A binder for this site on the DinB protein from Paenibacillus faces a mixed chemical surface. Aliphatic, aromatic and methionine side chains, spread over helices and a nearby loop, lie beside charged groups that are costly to strip of water without a partner.

The target sequence is MTHPAIEMYDYHVWEISRIIDRLKEIPEALYRKEIASSFPSIAKTIAHIYIVDTVWFRTLQGTELEEAMRLSWANKDELENAPLLELEEKFKRLSRECSRFLREQEDLEKRITLNNPYAGIRETTLAEIVMQIVTHGTYHKGNISTMLRQTGHASVMTDFMYFLYLKE

The starting binder, a nanobody numbered sequentially along its chain, is EVQLQASGGGLVQAGGSLRLSCAASRSLDSFATMGWYRQAPGKQRELVASISGDGNTKYPDSVKGRFAISRDNAENTVYLQMNSLKPEDTAVYYCNTDIMDLFSFWGQGTQVTVSS

This is the structural model for those sequences.
């Protein structure tokens, strides 16, 4: 039986994949366009999802949160300027590594000490960190959907129930 | 937990200048974006200026050219220089730090009043 956090992470991977596939269909100029009324641009939003995914994956692996932030932020400019296909390959690699890590854990309810110098200290389960990854990704998928609509382009369907129907 | 202390508000005549300061209780890393927001009575809080760790600044059209944000990483302080002040700039000004869209922290407000 698959732990619910692993299923939600699988959903996250699928959701990102569908968003990236949709983004392959829009003009490069739109992908990079600065949109004053929303998050800076689609390109910056998708790169941000990747950066934050790496922060939390490093944290899952035991890296201290502030260090994980520093390590993941170091690549910000490269990621924001990367071609979409290059960023897609980075997502695929990250997702394979994280999925393998989660499946190898004996107990996803294991607690670690999360030391956030800005928000304080908290005892957090690995499963809760996975839920942070998933909810953060879905939030920014909503931002991307809004940017697409604001520029006259259709978004993509990423309902969790649709994902479940496809798993059969 | 990081604390932000805003200061420098006050009463000033139209056309005048003020400099706001926001001191952080700890050093801020390059992944921290600092910002100033304002809220006038009956209005929503709005962005006035932001500065990323890279030094990139953003301003809404209403203050562009009149306001300048800067940061002093050695003093863990961000500044807002407000020039050519107008009565419509009257508001409570709040400083904010945003850590990679993961965490957001607010200082207490400082009142700026611009008389005609």
């Amino acid at each position: 039986m698959t732990h619910p956090a692993i299923e939600m992470y699988d959903y996250h991977v699928w959701e990102i994949s569908r968003i990236i596939d949709r983004l392959k269909e829009i003009p490069e100029a739109l992908y990079r366009k600065e949109i004053a009324s929303s998050f800076p641009s689609i390109a910056k939003t998708i790169a941000h999802i990747y950066i934050v995914d790496t922060v939390w994956f490093r944290t899952l692996q035991g890296t201290e949160l502030e260090e994980a932030m520093r390590l993941s932020w170091a690549n910000k400019d490269e990621l924001e300027n990367a071609p979409l296909l290059e960023l897609e390959e980075k997502f695929k690699r990250l997702s394979r590594e994280c999925s393998r890590f989660l499946r190898e854990q004996e107990d996803l309810e294991k607690r670690i000490t999360l030391n956030n110098p800005y928000a304080g200290i908290r005892e957090t389960t690995l499963a809760e960190i996975v839920m942070q990854i998933v909810t953060h990704g879905t939030y920014h998928k909503g931002n991307i959907s809004t940017m697409l609509r604001q520029t006259g382009h259709a978004s993509v369907m990423t309902d969790f129930m649709y994902f479940l129907y496809l798993k059969e | 937990e990081v604390q932000l202390q805003a200061s420098g508000g006050g009463l000033v005549q139209a056309g005048g200048s003020l400099r706001l300061s926001c001191a952080a209780s700890r050093s801020l890393d390059s992944f921290a974006t600092m910002g100033w927001y304002r809220q006038a009575p009956g209005k929503q809080r709005e962005l006035v200026a932001s500065i990323s760790g890279d030094g990139n600044t953003k301003y809404p059209d209403s203050v562009k050219g009149r306001f300048a944000i800067s940061r002093d990483n050695a003093e863990n302080t961000v500044y807002l220089q407000m020039n050519s002040l107008k009565p419509e700039d009257t508001a409570v000004y709040y400083c904010n730090t945003d850590i990679m869209d993961l965490f957001s922290f607010w200082g207490q407000g400082t009142q700026v009043t611009v008389s005609s």

All structures and outcomes here are model predictions, untested by experiment. In the starting model, the binder's CDR3 lies against target V52, M69 and Y118, while CDR1 reaches target E66, R70 and W73. This design is the first running best.

The first trial makes S30Y in CDR1, where serine only grazes target W73. The variant ranks worse. It cannot be placed reliably on the target, so why the larger ring is unhelpful remains unclear.

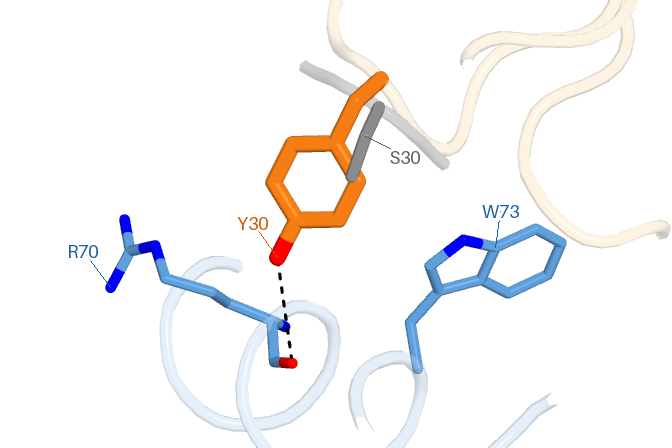
S30Y near target R70 and W73, with the old side chain gray, the new one orange and target residues blue. In every panel, a dashed line is a polar contact in that particular model; the description keeps to bonds found in a majority of the models.

R26N/S30T/L102F/F105L alters the same serine, an arginine salt-bridged to target E66, and CDR3 residues resting on target V52 and Y118. Computed binding goes down. No dependable pose emerges, and the loss of arginine's charge is only one possible cause.

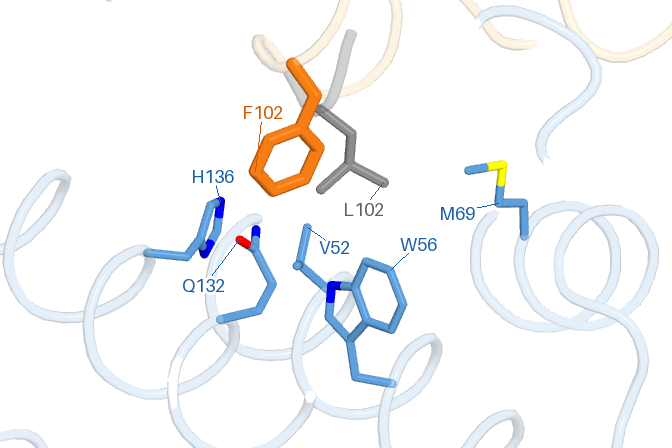
L102F beside target V52, W56 and M69.

I99T/F103E replaces two CDR3 residues that share target M69, with isoleucine also touching target Y118 and phenylalanine target N116 and A119. The calculation strongly disfavors the pair. Their new contacts are uncertain, but polar groups probably suit this largely nonpolar patch poorly.

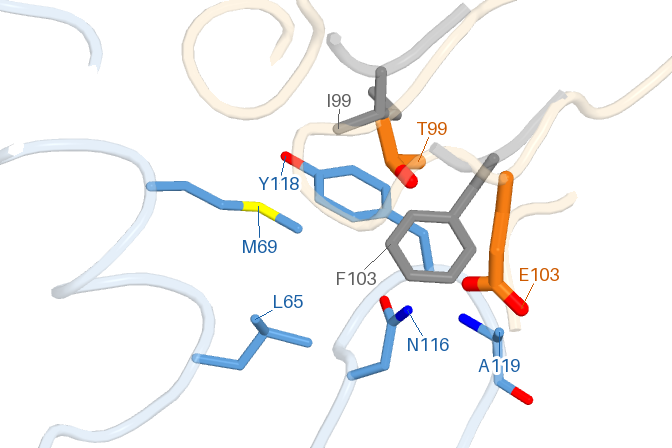
I99T/F103E laid onto the earlier pose, near target M69, N116 and Y118.

F103K changes that phenylalanine alone. This variant is predicted to bind far worse and has no reliable pose. Position 103 therefore matters in itself, presumably because lysine gives up the ring's broad surface and brings a charge toward target M69.

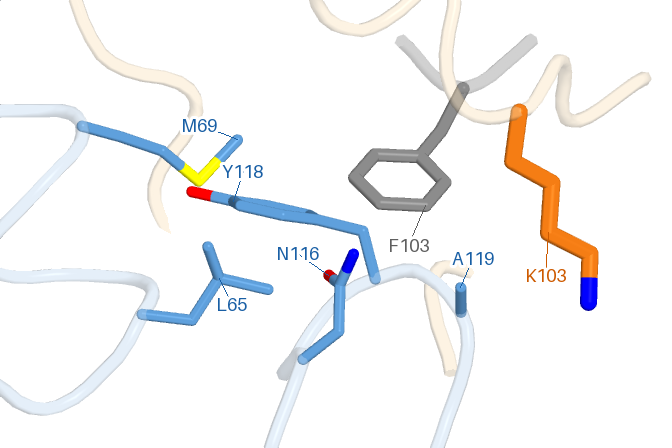
F103K among target L65, M69, N116 and A119.

F31S/D54R/F103Y/F105N exchanges three phenylalanines that together cover target M69, R70, W73 and Y118, along with a CDR2 aspartate paired with target K76. The result ranks far worse. With the geometry unresolved, lost aromatic packing and the reversed charge are both plausible explanations.

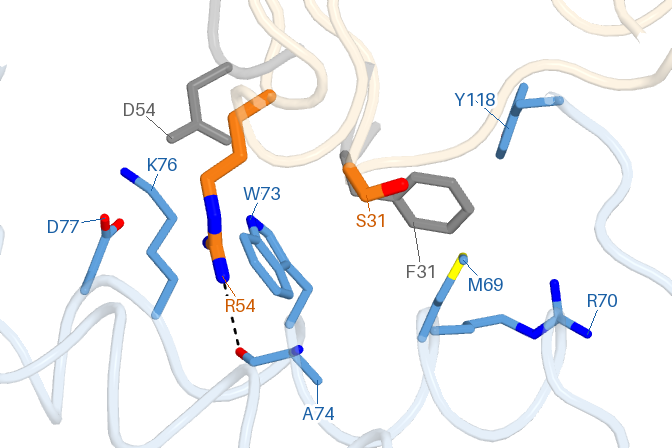
F31S and D54R with target M69, R70, W73 and K76.

In CDR3, D101L replaces an aspartate that hydrogen-bonds to target H140. The substitution is disfavored by the calculation. Its placement is uncertain, but a leucine side chain cannot form that bond and may be too nonpolar for these surroundings.

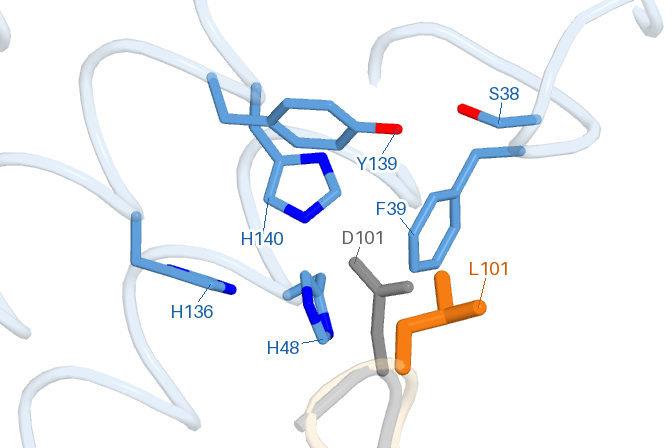
D101L near target F39, H48 and H140.

S27R/L28S/S30R/F103L combines three CDR1 positions that have little or no target contact with the phenylalanine on target M69. Computed binding goes down sharply, leaving no trustworthy pose. The missing ring is a likely contributor, although the CDR1 changes could also disturb their loop.

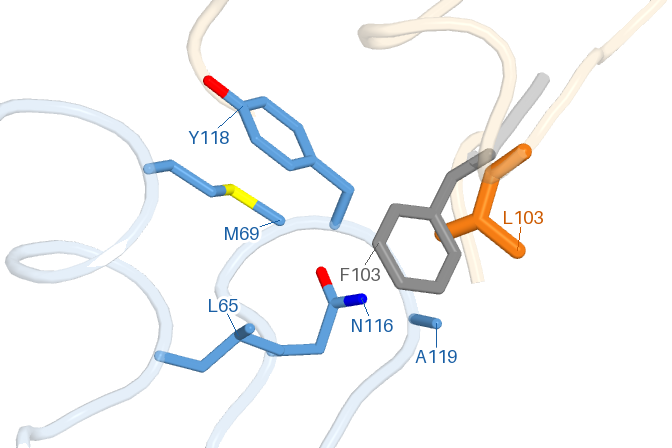
F103L beside target L65, M69 and N116.

M100W/L102V acts on CDR3, where methionine lies against target M69 and W73 and leucine against target V52. The design is predicted to bind much worse. No new contacts can be assigned; a rigid indole may crowd one position while valine falls short at the other.

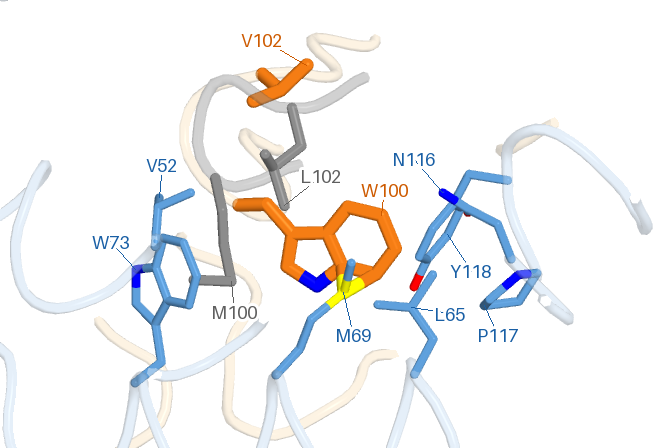
M100W/L102V with target V52, M69 and W73.

L28R/I99L/D101E/F105Y changes three residues that brush or rest on target Y118, plus the aspartate bonded to target H140. It ranks worse, so the starting design is still the running best. Three of the substitutions are conservative, but without a credible pose the loss cannot be assigned to the arginine.

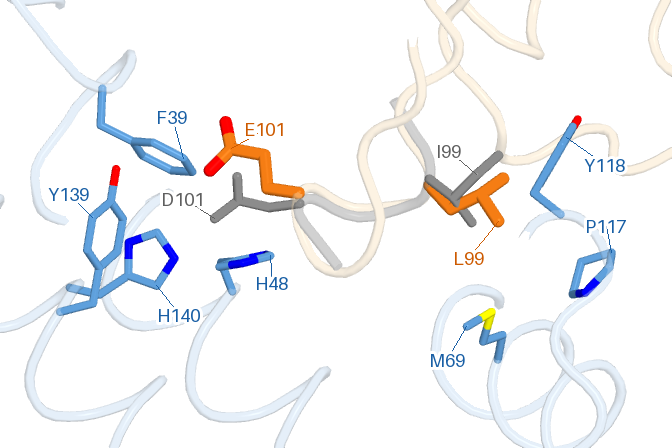
D101E and I99L near target M69, Y118 and H140.

D29P/S30D/L102M/F105I replaces a CDR1 aspartate close to the like-charged target E66, the serine grazing target W73, and the CDR3 residues on target V52 and Y118. The modelled interface improves, and all four substitutions enter the running best.

Binder P29 now rests against target E66 and P117, and binder D30 forms a salt bridge with target R70. In CDR3, M102 reaches target V52, V55, W56 and M69, while I105 stays on target Y118. Moving the negative charge from beside an acid to beside a base probably helps, as may methionine's flexible reach, though neither effect is isolated. The gain comes even though binder D101 loses its hydrogen bond and binder F31 leaves target Y118.

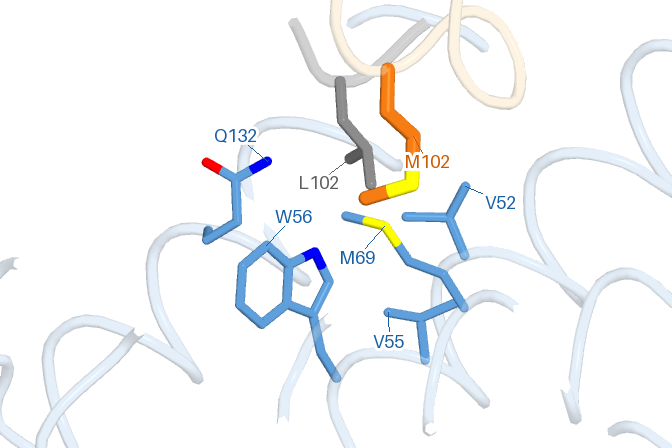
L102M among target V52, V55, W56 and M69.

P29W/S104A exchanges the new proline, lying on target E66 and P117, and a CDR3 serine that skims target Y118. Computed binding goes down. Tryptophan hydrogen-bonds to target E66 and extends to target M69 and Y118, while alanine makes no lasting contact. These richer contacts do not explain the loss; proline's restraint on the loop may matter more.

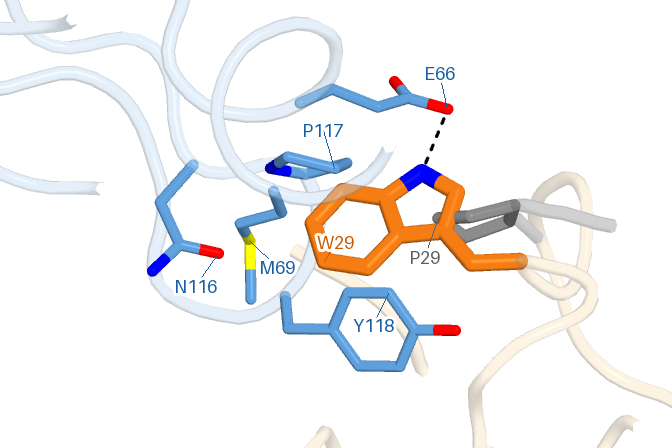
P29W with target E66, M69, P117 and Y118.

F31L/M100F/F103L/S104R changes three residues surrounding target M69, together with the serine near target Y118. The variant ranks far worse. It has no dependable pose, but the result suggests that hydrophobic character alone may not replace shape here, unless the added arginine is responsible.

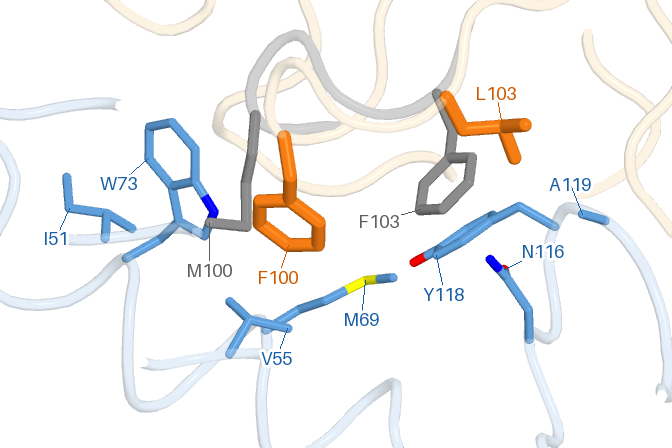
M100F and F103L near target V55, M69 and W73.

L28I/T97Y involves a CDR1 leucine and a CDR3 threonine that both touch target Y118, the threonine also through a hydrogen bond. Computed binding is essentially unchanged, and neither substitution is kept. Isoleucine loses steady contact, while tyrosine lies against target Y118 without the bond, so ring packing may offset the losses.

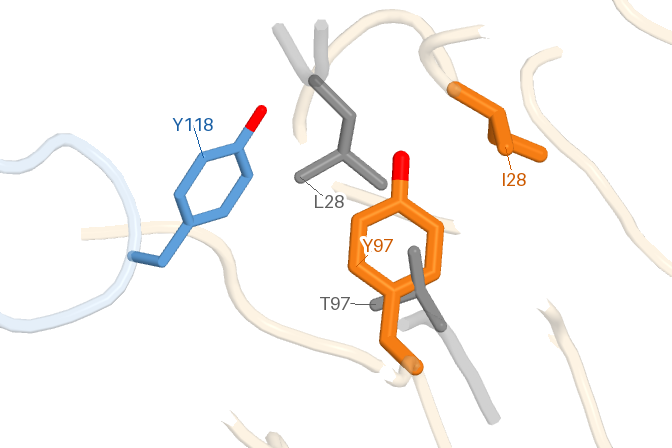
L28I/T97Y beside target Y118.

D101K reverses the charge of a residue that now rests on target F39. It ranks about the same and is not adopted in this trial. Lysine keeps that contact, suggesting that the sign of the charge matters little here.

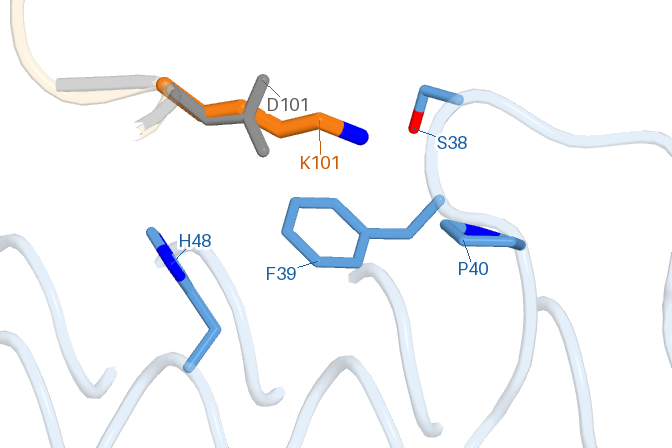
D101K near target F39, P40 and H48.

M34T changes a CDR1 methionine with no persistent target contact. The calculation favors it, and it joins the running best. Threonine also stays off the target, but binder E1 gains a hydrogen bond to the backbone of target G120, and binder R26 gains one to target Y118. The effect is presumably indirect, through a shift in how CDR1 and the N-terminus sit.

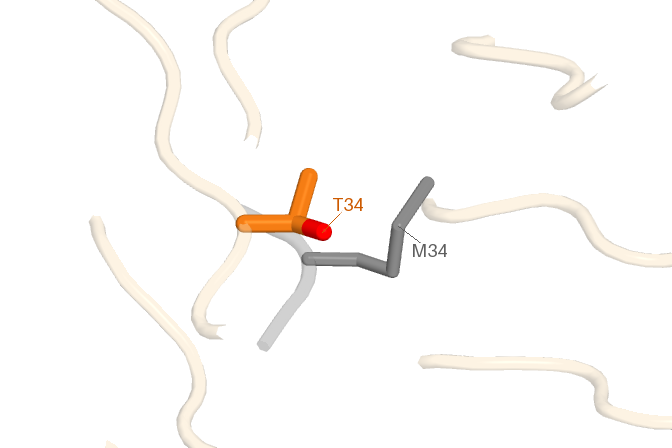
M34T, with no target residue close enough to be drawn.

F103M replaces a ring that now contacts target W56, L65, M69 and N116. The modelled interface deteriorates. Methionine leaves those partners and lies on target Y118 instead, which suggests that this pocket prefers a flat, rigid ring to a flexible nonpolar chain.

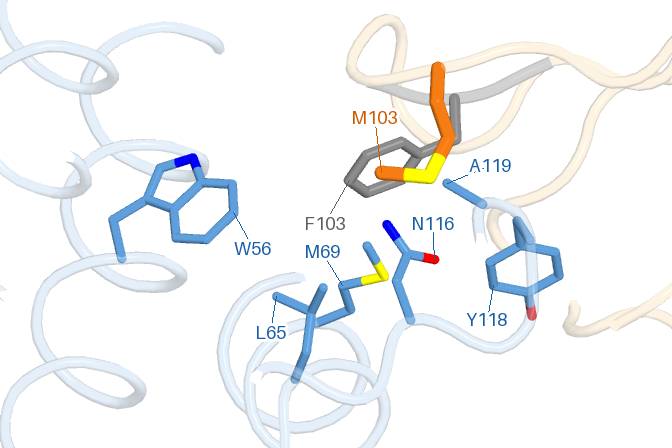
F103M with target W56, L65, M69 and Y118.

A32T/D101K pairs a change at a CDR1 alanine lacking steady contact with the charge reversal beside target F39. The design is predicted to bind better and becomes the running best. Threonine lightly touches target Y118, and lysine lies along target F39 and H48. Since D101K alone is neutral before M34T, the gain may come from A32T or from the substitutions acting together.

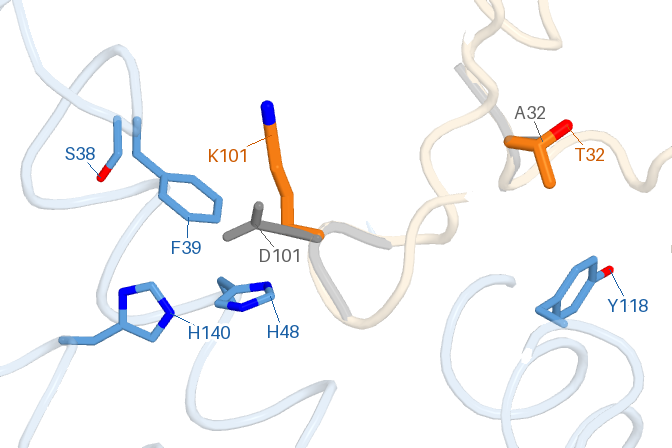
A32T/D101K near target F39, H48 and Y118.

F31M/I105M replaces the CDR1 ring spanning target E66, M69, R70 and W73, and the isoleucine on target Y118. The modelled interface deteriorates markedly. The methionines retain most of those partners, although binder M31 misses target E66 and binder V2 loses its packing against target P117. These modest changes hardly account for the drop, but methionine may cover the helix less closely than a ring does.

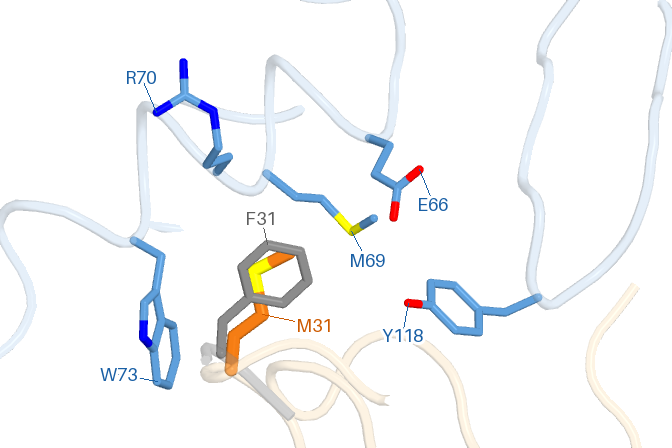
F31M beside target E66, M69, R70 and W73.

The overall best design carries D29P/S30D/A32T/M34T/D101K/L102M/F105I. It ranks far better than the start, and its interface is predicted with confidence.

Its sequence is EVQLQASGGGLVQAGGSLRLSCAASRSLPDFTTTGWYRQAPGKQRELVASISGDGNTKYPDSVKGRFAISRDNAENTVYLQMNSLKPEDTAVYYCNTDIMKMFSIWGQGTQVTVSS

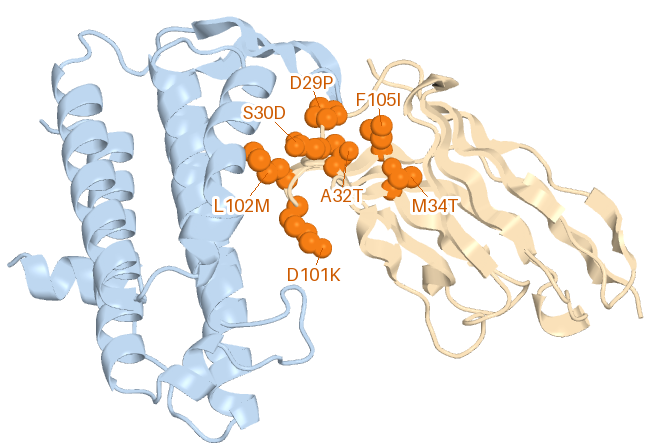
The final complex, with the target pale blue, the binder pale orange and side chains that differ from the start as orange spheres.

The predictions favor a binder that surrounds target M69 with closely fitting nonpolar side chains: F31, I99, M100, M102 and F103. The evidence is clearest for phenylalanine at 103, where lysine and methionine are each disfavored alone; support for the others comes from contacts and combined substitutions. Binder V2 and I105 extend this cover over target Y118.

At the rim, the favored design matches charges, with binder R26 facing target E66, binder D30 facing target R70, and proline replacing the acid at 29. Binder position 101 accepts either charge, whereas leucine is disfavored in the starting design. Threonine is favored at 34 and, alongside K101, at 32, despite little direct contact. The predictions argue against putting charge into the nonpolar core, giving up the rings at 31 and 103, or adding bulk at 29 and 30 merely to gain contacts.